Side chains at the interface of a minibinder and a DUF192 protein

A tryptophan sits in a loop of our target, the DUF192 domain-containing protein from Thermaceae, offering a broad aromatic face to its neighbours. The site also takes in other loops, a largely hydrophobic helix near the N terminus and a short second helix.

The target sequence is: MARLKWLLIGMLSFLGAYGYFVAFQLQSRVPPGPKFPEGTLLVVTSERTLELVVEIADTPERWARGLMFRDSLPEDRGMVFLFPRTTDTGFWMKNTRIPLSIAFFDGEGVILRIMDMEPCLADPCPVYTPGVAYRGALEVNQGWFERHGVREGDYVSLVSVPPR

Our starting minibinder, 88 residues long, is: MENLPKSISPETLRRVQILIGLFLRLIAEAEDDEDREEYEDNAVRVLHFLEAAQAPNAPPQQRQMYIEFFEQVIEEYREELEEFVASQ

Structure prediction before any mutation:
Amino acid sequence: MARLKWLLIGMLSFLGAYGYFVAFQLQSRVPPGPKFPEGTLLVVTSERTLELVVEIADTPERWARGLMFRDSLPEDRGMVFLFPRTTDTGFWMKNTRIPLSIAFFDGEGVILRIMDMEPCLADPCPVYTPGVAYRGALEVNQGWFERHGVREGDYVSLVSVPPR
Amino acid sequence: MENLPKSISPETLRRVQILIGLFLRLIAEAEDDEDREEYEDNAVRVLHFLEAAQAPNAPPQQRQMYIEFFEQVIEEYREELEEFVASQ
């Protein structure tokens, strides 16, 4: 957390010594996160259909939080990111403790790119850019797609979503 | 598509620093544990999002979300912020 230390030092002239101390203590806490609705996501290949229970990231706060600070993710669970418009920005793994794989998919649910992503607990964190425009992404434990024969061109379908 | 920010502005940074200062005062002055915990939670969120917004390689979409978050909290505490600044 060397970058947090330098941020707090830069604020010292503004906050004073008391404010610096309190802010430093607070930064050690994990920030409260949003609640994620859950759904069932089908991952469809030429050979089979797989089911995942997914947490759904469909708001800016949910996109930003993602799977940060999690110590584990069950093999049959994931997080699906849904965007209102096509985007091409990358993902990073800042504050993400577990290795993940990500599948970027289009508006029809077709998987366009699959990438592995490594935990990152100290800056700088690499950005994983898919090189294609996409409408959503599915994050699972690293290697999940390979273990289950899921490839680019396969597709995802979200079949159960609680009302919002 | 949207024009996504590549960095946070010095003006945004200053406004967020003032916001952090307000929460630290509110924490110190809180007489009710429930109020103090709320101010602490807000301070923790703002501190972490500010650190992330300033991190190298922050994706622009993430940075935009952090800026929108700061604006929402600043508006929520607008009256308290005005009083805080005036008291400095």

The binder's first helix lies against the hydrophobic target helix, and its second reaches from there to target R29, P31, P32 and K94. The following binder loop covers that tryptophan, target W92, and the third helix meets target T89 and A64. Each round makes substitutions in the running best and is compared with it. Every structure, gain, loss and tie here is a computational estimate, not a measurement.

1. Is predicted binding to the target lower or higher after I18N+L47M+P59A? Lower. In the binder's first helix, N18 only grazes target F14, where isoleucine packed. In the second, M47 keeps target A23 and adds Q27, while A59 in the loop lets go of target W92 and V127. Lost hydrophobic contact may be the cost, but we cannot blame any one substitution. The start remains the running best.

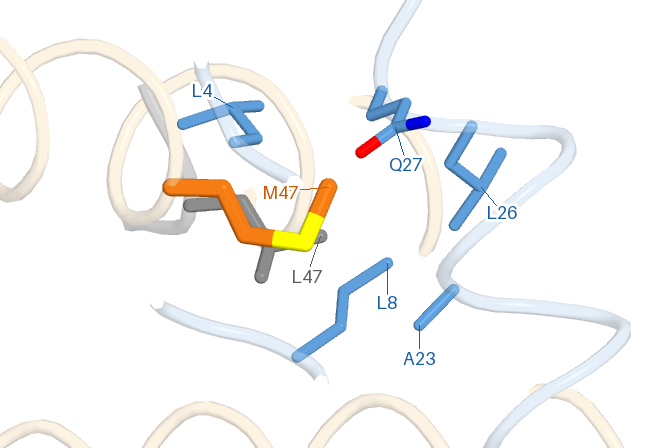
L47M is shown with the old side chain in gray, the new one in orange, and target residues including A23, L26 and Q27 in blue. Dashes in these pictures mark polar contacts in a single prediction; some don't hold up in repeat predictions, and the text doesn't count them.

2. What is your best estimate: does L50Q strengthen, weaken or preserve binding? Preserves it, by this prediction. The leucine in the binder's second helix rests against target L7, whereas the polar glutamine finds no lasting partner. That hydrophobic contact seems dispensable, but a tie leaves the running best unchanged.

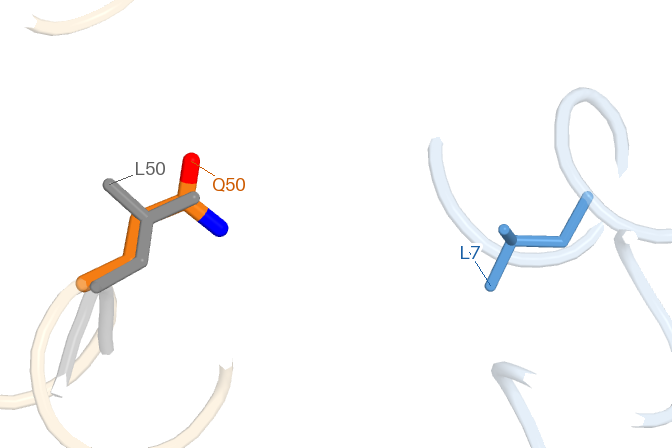
L50Q is shown beside target L7.

3. Is the P59S variant predicted to be a stronger or weaker binder than the running best? Neither, about on par with it. Serine gives up the loop proline's packing against target W92 and V127 and makes no steady contact in return. The contacts do not explain why this costs so little. We keep proline.

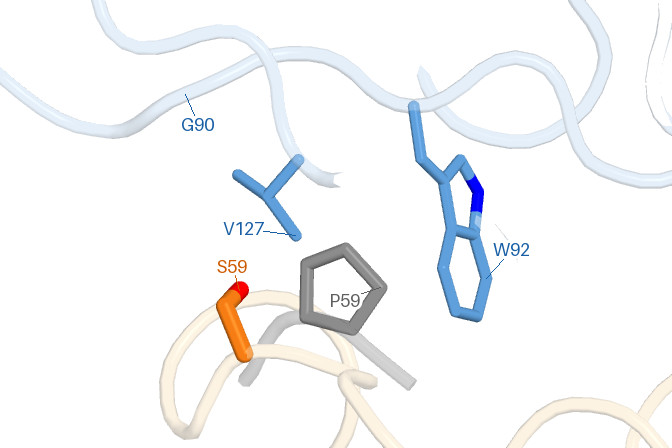
P59S is shown with target G90, W92 and V127.

4. Does predicted binding fall or rise with M65W? It rises. Methionine in the binder's third helix packs against only target A64. Tryptophan keeps that contact and reaches target P60 and W63 in the same short helix, along with F83 on a strand. Its large ring plausibly covers nonpolar surface that methionine leaves open. We carry M65W forward.

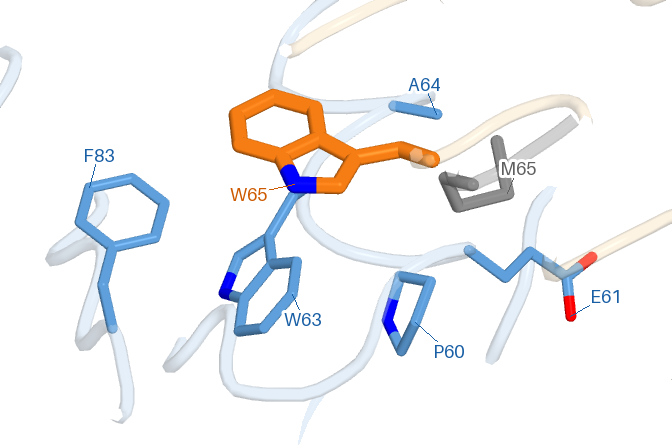
M65W is shown among target P60, W63, A64 and F83.

5. Would you expect A52D to strengthen, weaken or preserve binding? Preserves it, by this estimate. Like alanine, the aspartate in the second helix lies against target K94, and it adds a salt bridge there and a hydrogen bond to target N95. Binder E51, however, loses its own bridge to that lysine, so the exchange may simply break even. Alanine stays.

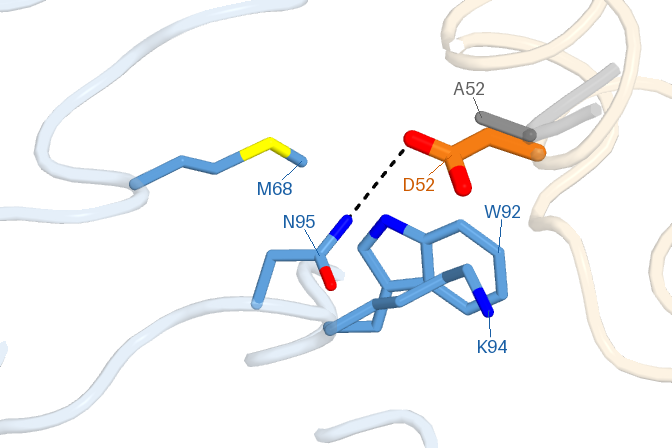
A52D is shown near target W92, K94 and N95.

6. Is the L24I variant a stronger or weaker binder in the model? Neither, it is about level. Leucine in the first helix meets L15, G19 and V22 on the target's hydrophobic helix. Isoleucine, equally large and nonpolar, meets those and target Y18, apparently doing much the same job. We retain leucine.

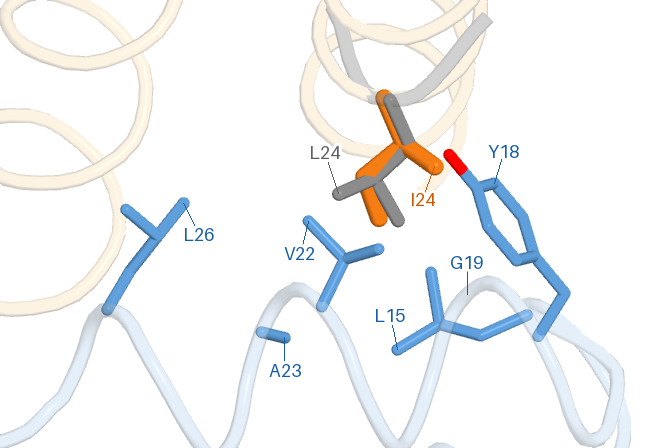
L24I is shown against target L15, Y18, G19 and V22.

7. Is computed binding lower or higher after L24S? Neither; essentially the same. Of the leucine's partners, the small polar serine keeps only target V22, while binder I20 picks up target L15. That neighbour may compensate, and with isoleucine also tying, position 24 looks tolerant. The running best is unchanged.

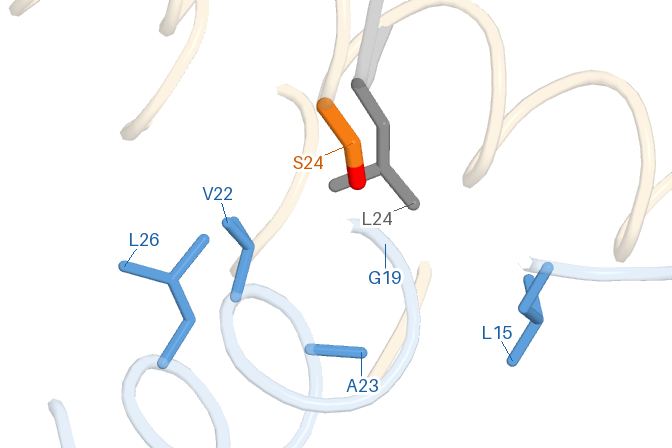
L24S is shown facing target L15, G19 and V22.

8. What would you estimate for P56Y: is binding strengthened, weakened or preserved? Weakened, by this prediction. Proline in the binder's loop nestles against target R3, D123 and P124, but tyrosine, for all its size, holds no steady contact. Binder M1 also leaves target T86 and T87. Proline restricts the backbone, so it may supply both a compact fit and a useful loop shape. We keep it.

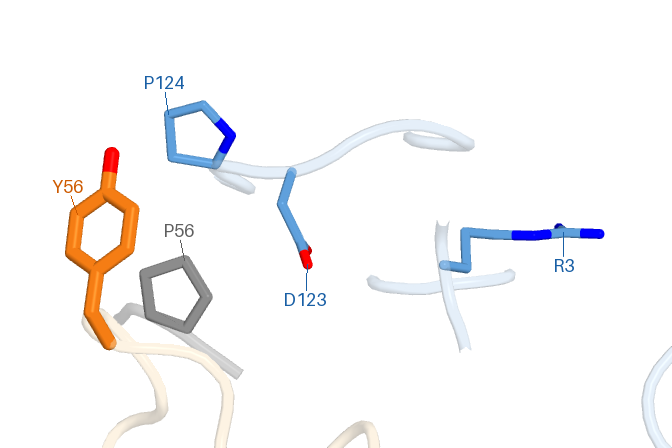
P56Y is shown with target R3, D123 and P124.

9. Should we expect the E51D variant to bind more strongly or more weakly? Neither, it is predicted to be about on par. The shorter acid in the second helix trades packing against target L4 for a salt bridge and a backbone hydrogen bond with target R3. Both acids pair with target K94 and sit near the like charge of target D123, which may be why little changes. Glutamate stays.

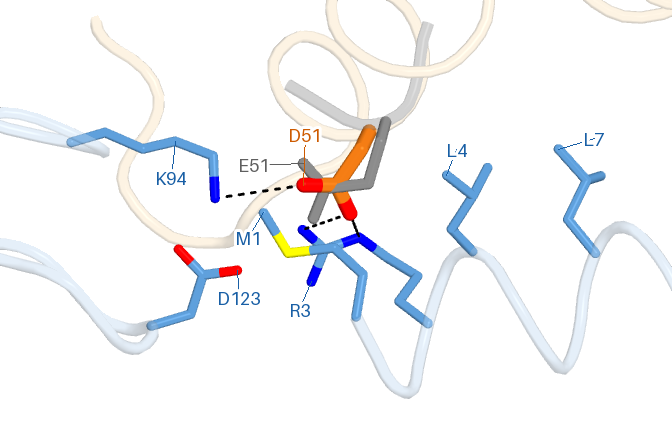
E51D is shown among target R3, L4, K94 and D123.

10. Is predicted binding lower or higher after L4F+V44M+A52D? Higher. Near the binder's N terminus, F4 settles against target T89, which leucine only brushed. In the second helix, M44 keeps valine's contacts with target L26, R29 and P31 and extends to P32, while D52 takes over the salt bridge to target K94 from binder E51. Elsewhere, binder F49 gains target E61, and binder Q62 hydrogen-bonds to the backbone of target A64. Since A52D alone tied, the larger hydrophobic side chains or the combination may be responsible. All three substitutions go forward.

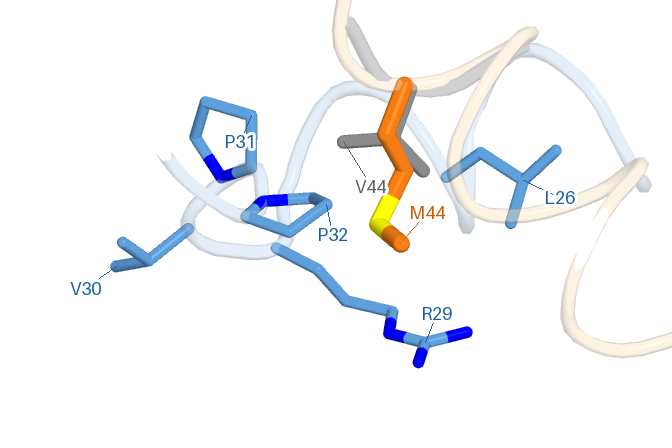
V44M is shown with target L26, R29, P31 and P32.

11. Could you estimate whether E51Y+P56Q+P59H strengthens, weakens or preserves binding? Weakens it greatly, by this prediction. In the running best, binder E51 hydrogen-bonds to target Q27, while the loop prolines rest on target D123, W92 and V127. The variant cannot be placed reliably on the target, so we have no new contacts to read. Losing both prolines may loosen the loop, though the tyrosine could also contribute. We keep none of these.

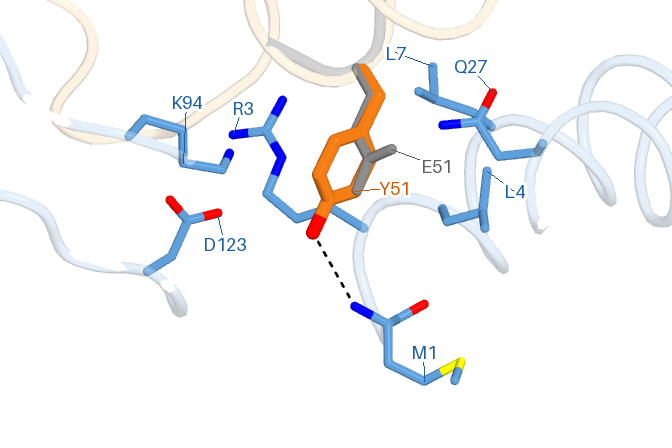
E51Y is shown with target residues including Q27, K94 and D123.

12. Does the H48Y variant come out stronger or weaker than the running best? Weaker, in the prediction. Histidine in the second helix hydrogen-bonds to the backbone of target Q27 and R29 and packs against Q27 and P31. Tyrosine keeps target P31 and reaches target F69, but forfeits the hydrogen bonds. Its longer side chain probably cannot put a polar group where histidine holds its ring nitrogens. Histidine stays.

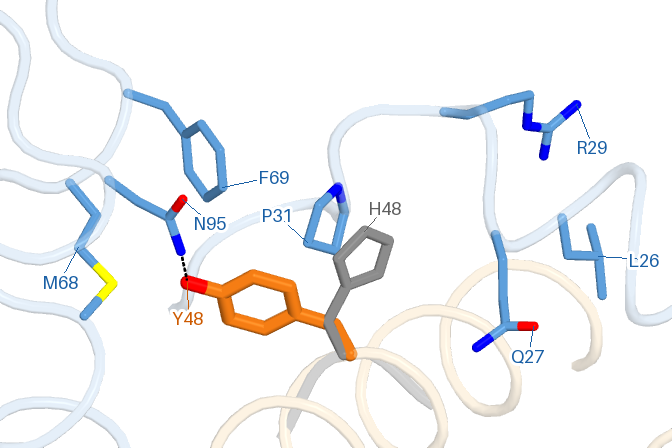
H48Y is shown among target Q27, R29, P31 and F69.

13. Is modelled binding lower or higher after Q17F? Neither; essentially the same. Glutamine in the first helix touches target M11, and phenylalanine spreads onto target L7 and G10 as well. An aromatic ring suits such a greasy surface, yet extra contact here seems to buy little. We stay with glutamine.

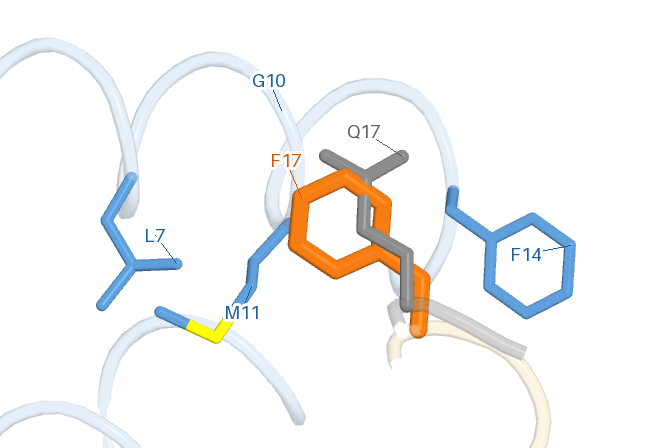
Q17F is shown beside target L7, G10, M11 and F14.

14. What is your estimate for N57F+P59Q+Q62I: does it strengthen, weaken or preserve binding? Weakens it greatly, as computed. In the binder's loop, F57 leans on target V127 in place of asparagine's hydrogen bond to the backbone of target C125. Binder Q59 exchanges packing against target W92 and V127 for a bond to the backbone of target G90. In the third helix, I62 touches target W63 and A64 but loses glutamine's bond to the A64 backbone and its contact with target W92. Binder F4 and F49 lose their packing too. The missing hydrogen bonds may have held the binder in register, but we cannot separate the substitutions, and all are dropped.

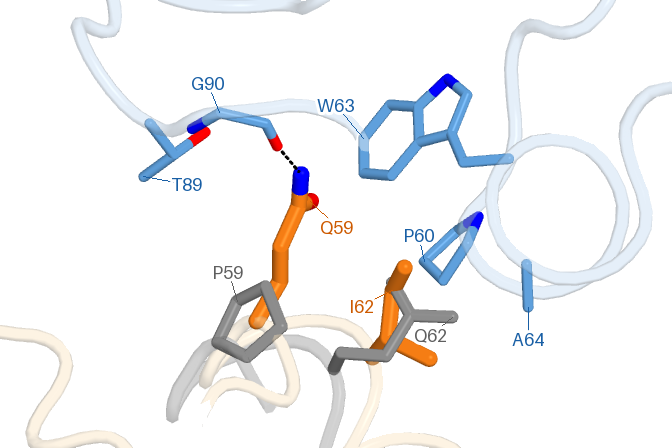
Q62I and P59Q are shown near target W63, A64, T89 and G90, with the old binder laid onto the new pose.

15. Is the Y66I variant predicted to be a stronger or weaker binder? Stronger. Tyrosine in the third helix packs against target A64, which isoleucine hardly reaches. Meanwhile binder D52 gains contact with target W92 and loses its salt bridge to target K94. A smaller side chain may let its neighbours settle, though the contacts give no clear explanation. Y66I joins the running best.

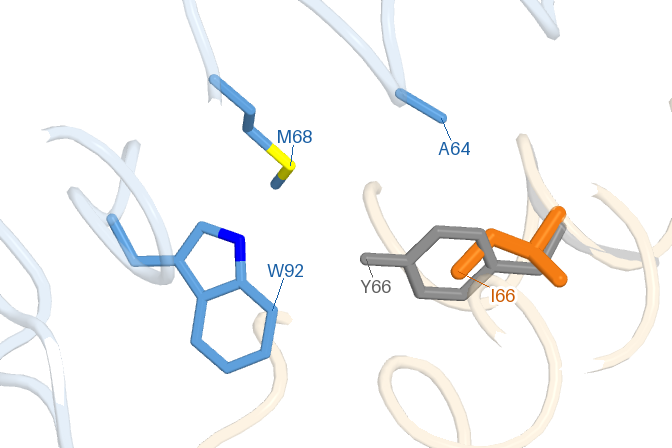
Y66I is shown with target A64, M68 and W92.

16. Does predicted binding go down or up after P59M? Down. Methionine in the loop keeps target V127 and adds G90 and F91, but leaves target W92, as does binder D52. Binder M1 and F4 also slip from target T87 and T89, respectively. Serine lost the tryptophan contact without penalty in an earlier design, so the trouble may lie in accommodating a longer side chain. Proline remains.

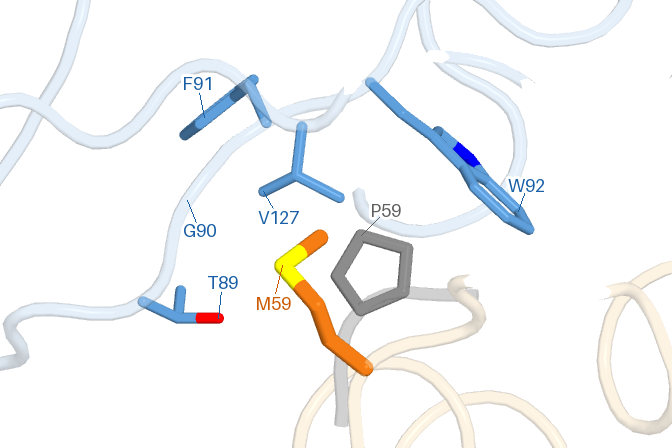
P59M is shown among target G90, F91, W92 and V127.

17. Would you judge that E51A strengthens, weakens or preserves binding? Preserves it, by the computed estimate. Glutamate in the second helix hydrogen-bonds to target Q27, while alanine only skims that residue. Water can satisfy such polar groups too, which may explain why the bond is worth little. The substitution is not kept.

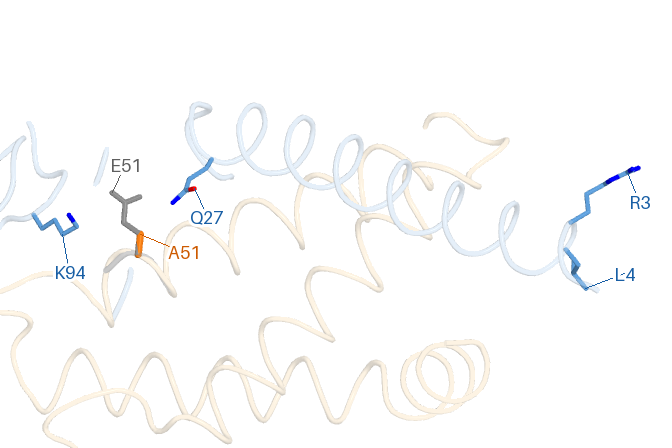
E51A is shown near target R3, L4, Q27 and K94.

18. Is the R14L variant expected to be a stronger or weaker binder than the running best? Neither, about on par with it. Arginine in the first helix scarcely meets target F14, and leucine makes no lasting contact. The position is probably too peripheral for this loss of charge to matter, and arginine stays.

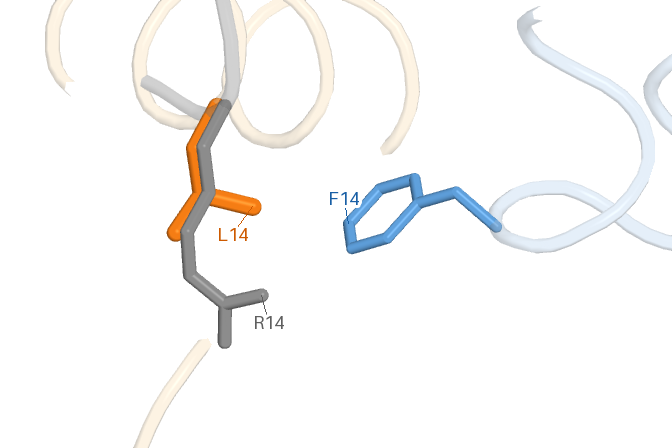
R14L is shown beside target F14.

The best design overall is the one from round 15, carrying L4F+V44M+A52D+M65W+Y66I. It is predicted to bind far better than the start, and its interface is modelled with confidence.

Its sequence is: MENFPKSISPETLRRVQILIGLFLRLIAEAEDDEDREEYEDNAMRVLHFLEDAQAPNAPPQQRQWIIEFFEQVIEEYREELEEFVASQ

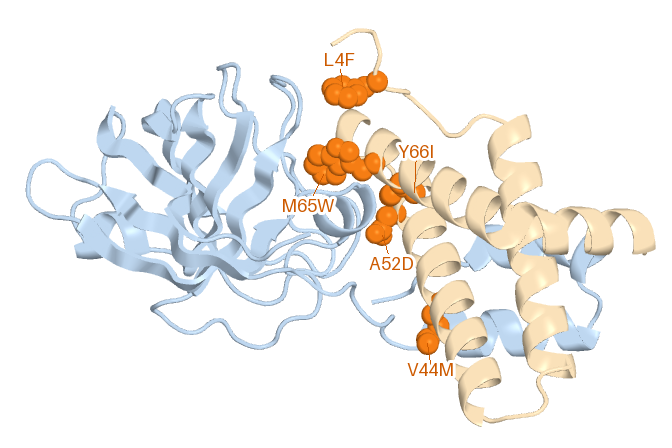
The whole final complex is shown with the target in pale blue, the binder in pale orange and the side chains that differ from the start as orange spheres.

So what does this target want from a binder? The predictions favor a broad aromatic side chain at binder position 65, covering target P60, W63, A64 and F83, with isoleucine rather than tyrosine beside it at 66. They favor histidine at binder position 48, bonded to the backbone of target Q27 and R29, and proline at 56, against target D123 and P124. At binder position 59, over target W92 and V127, they favor something compact, such as proline.

Other preferences rest on grouped substitutions and are less certain. Binder F4, M44 and D52 are favored together, against target T89, the L26 to P32 stretch and K94, respectively. Binder N57 and Q62, which hydrogen-bond to the target's backbone, look worth preserving.

The predictions argue against tyrosine at binder position 48 or 56, methionine at 59, and the combinations that rebuild several residues in and around that loop. They are largely indifferent to the single substitutions tried at binder positions 14, 17, 24, 50 and 51, so adding contact along the target's hydrophobic helix is not, by itself, expected to improve binding.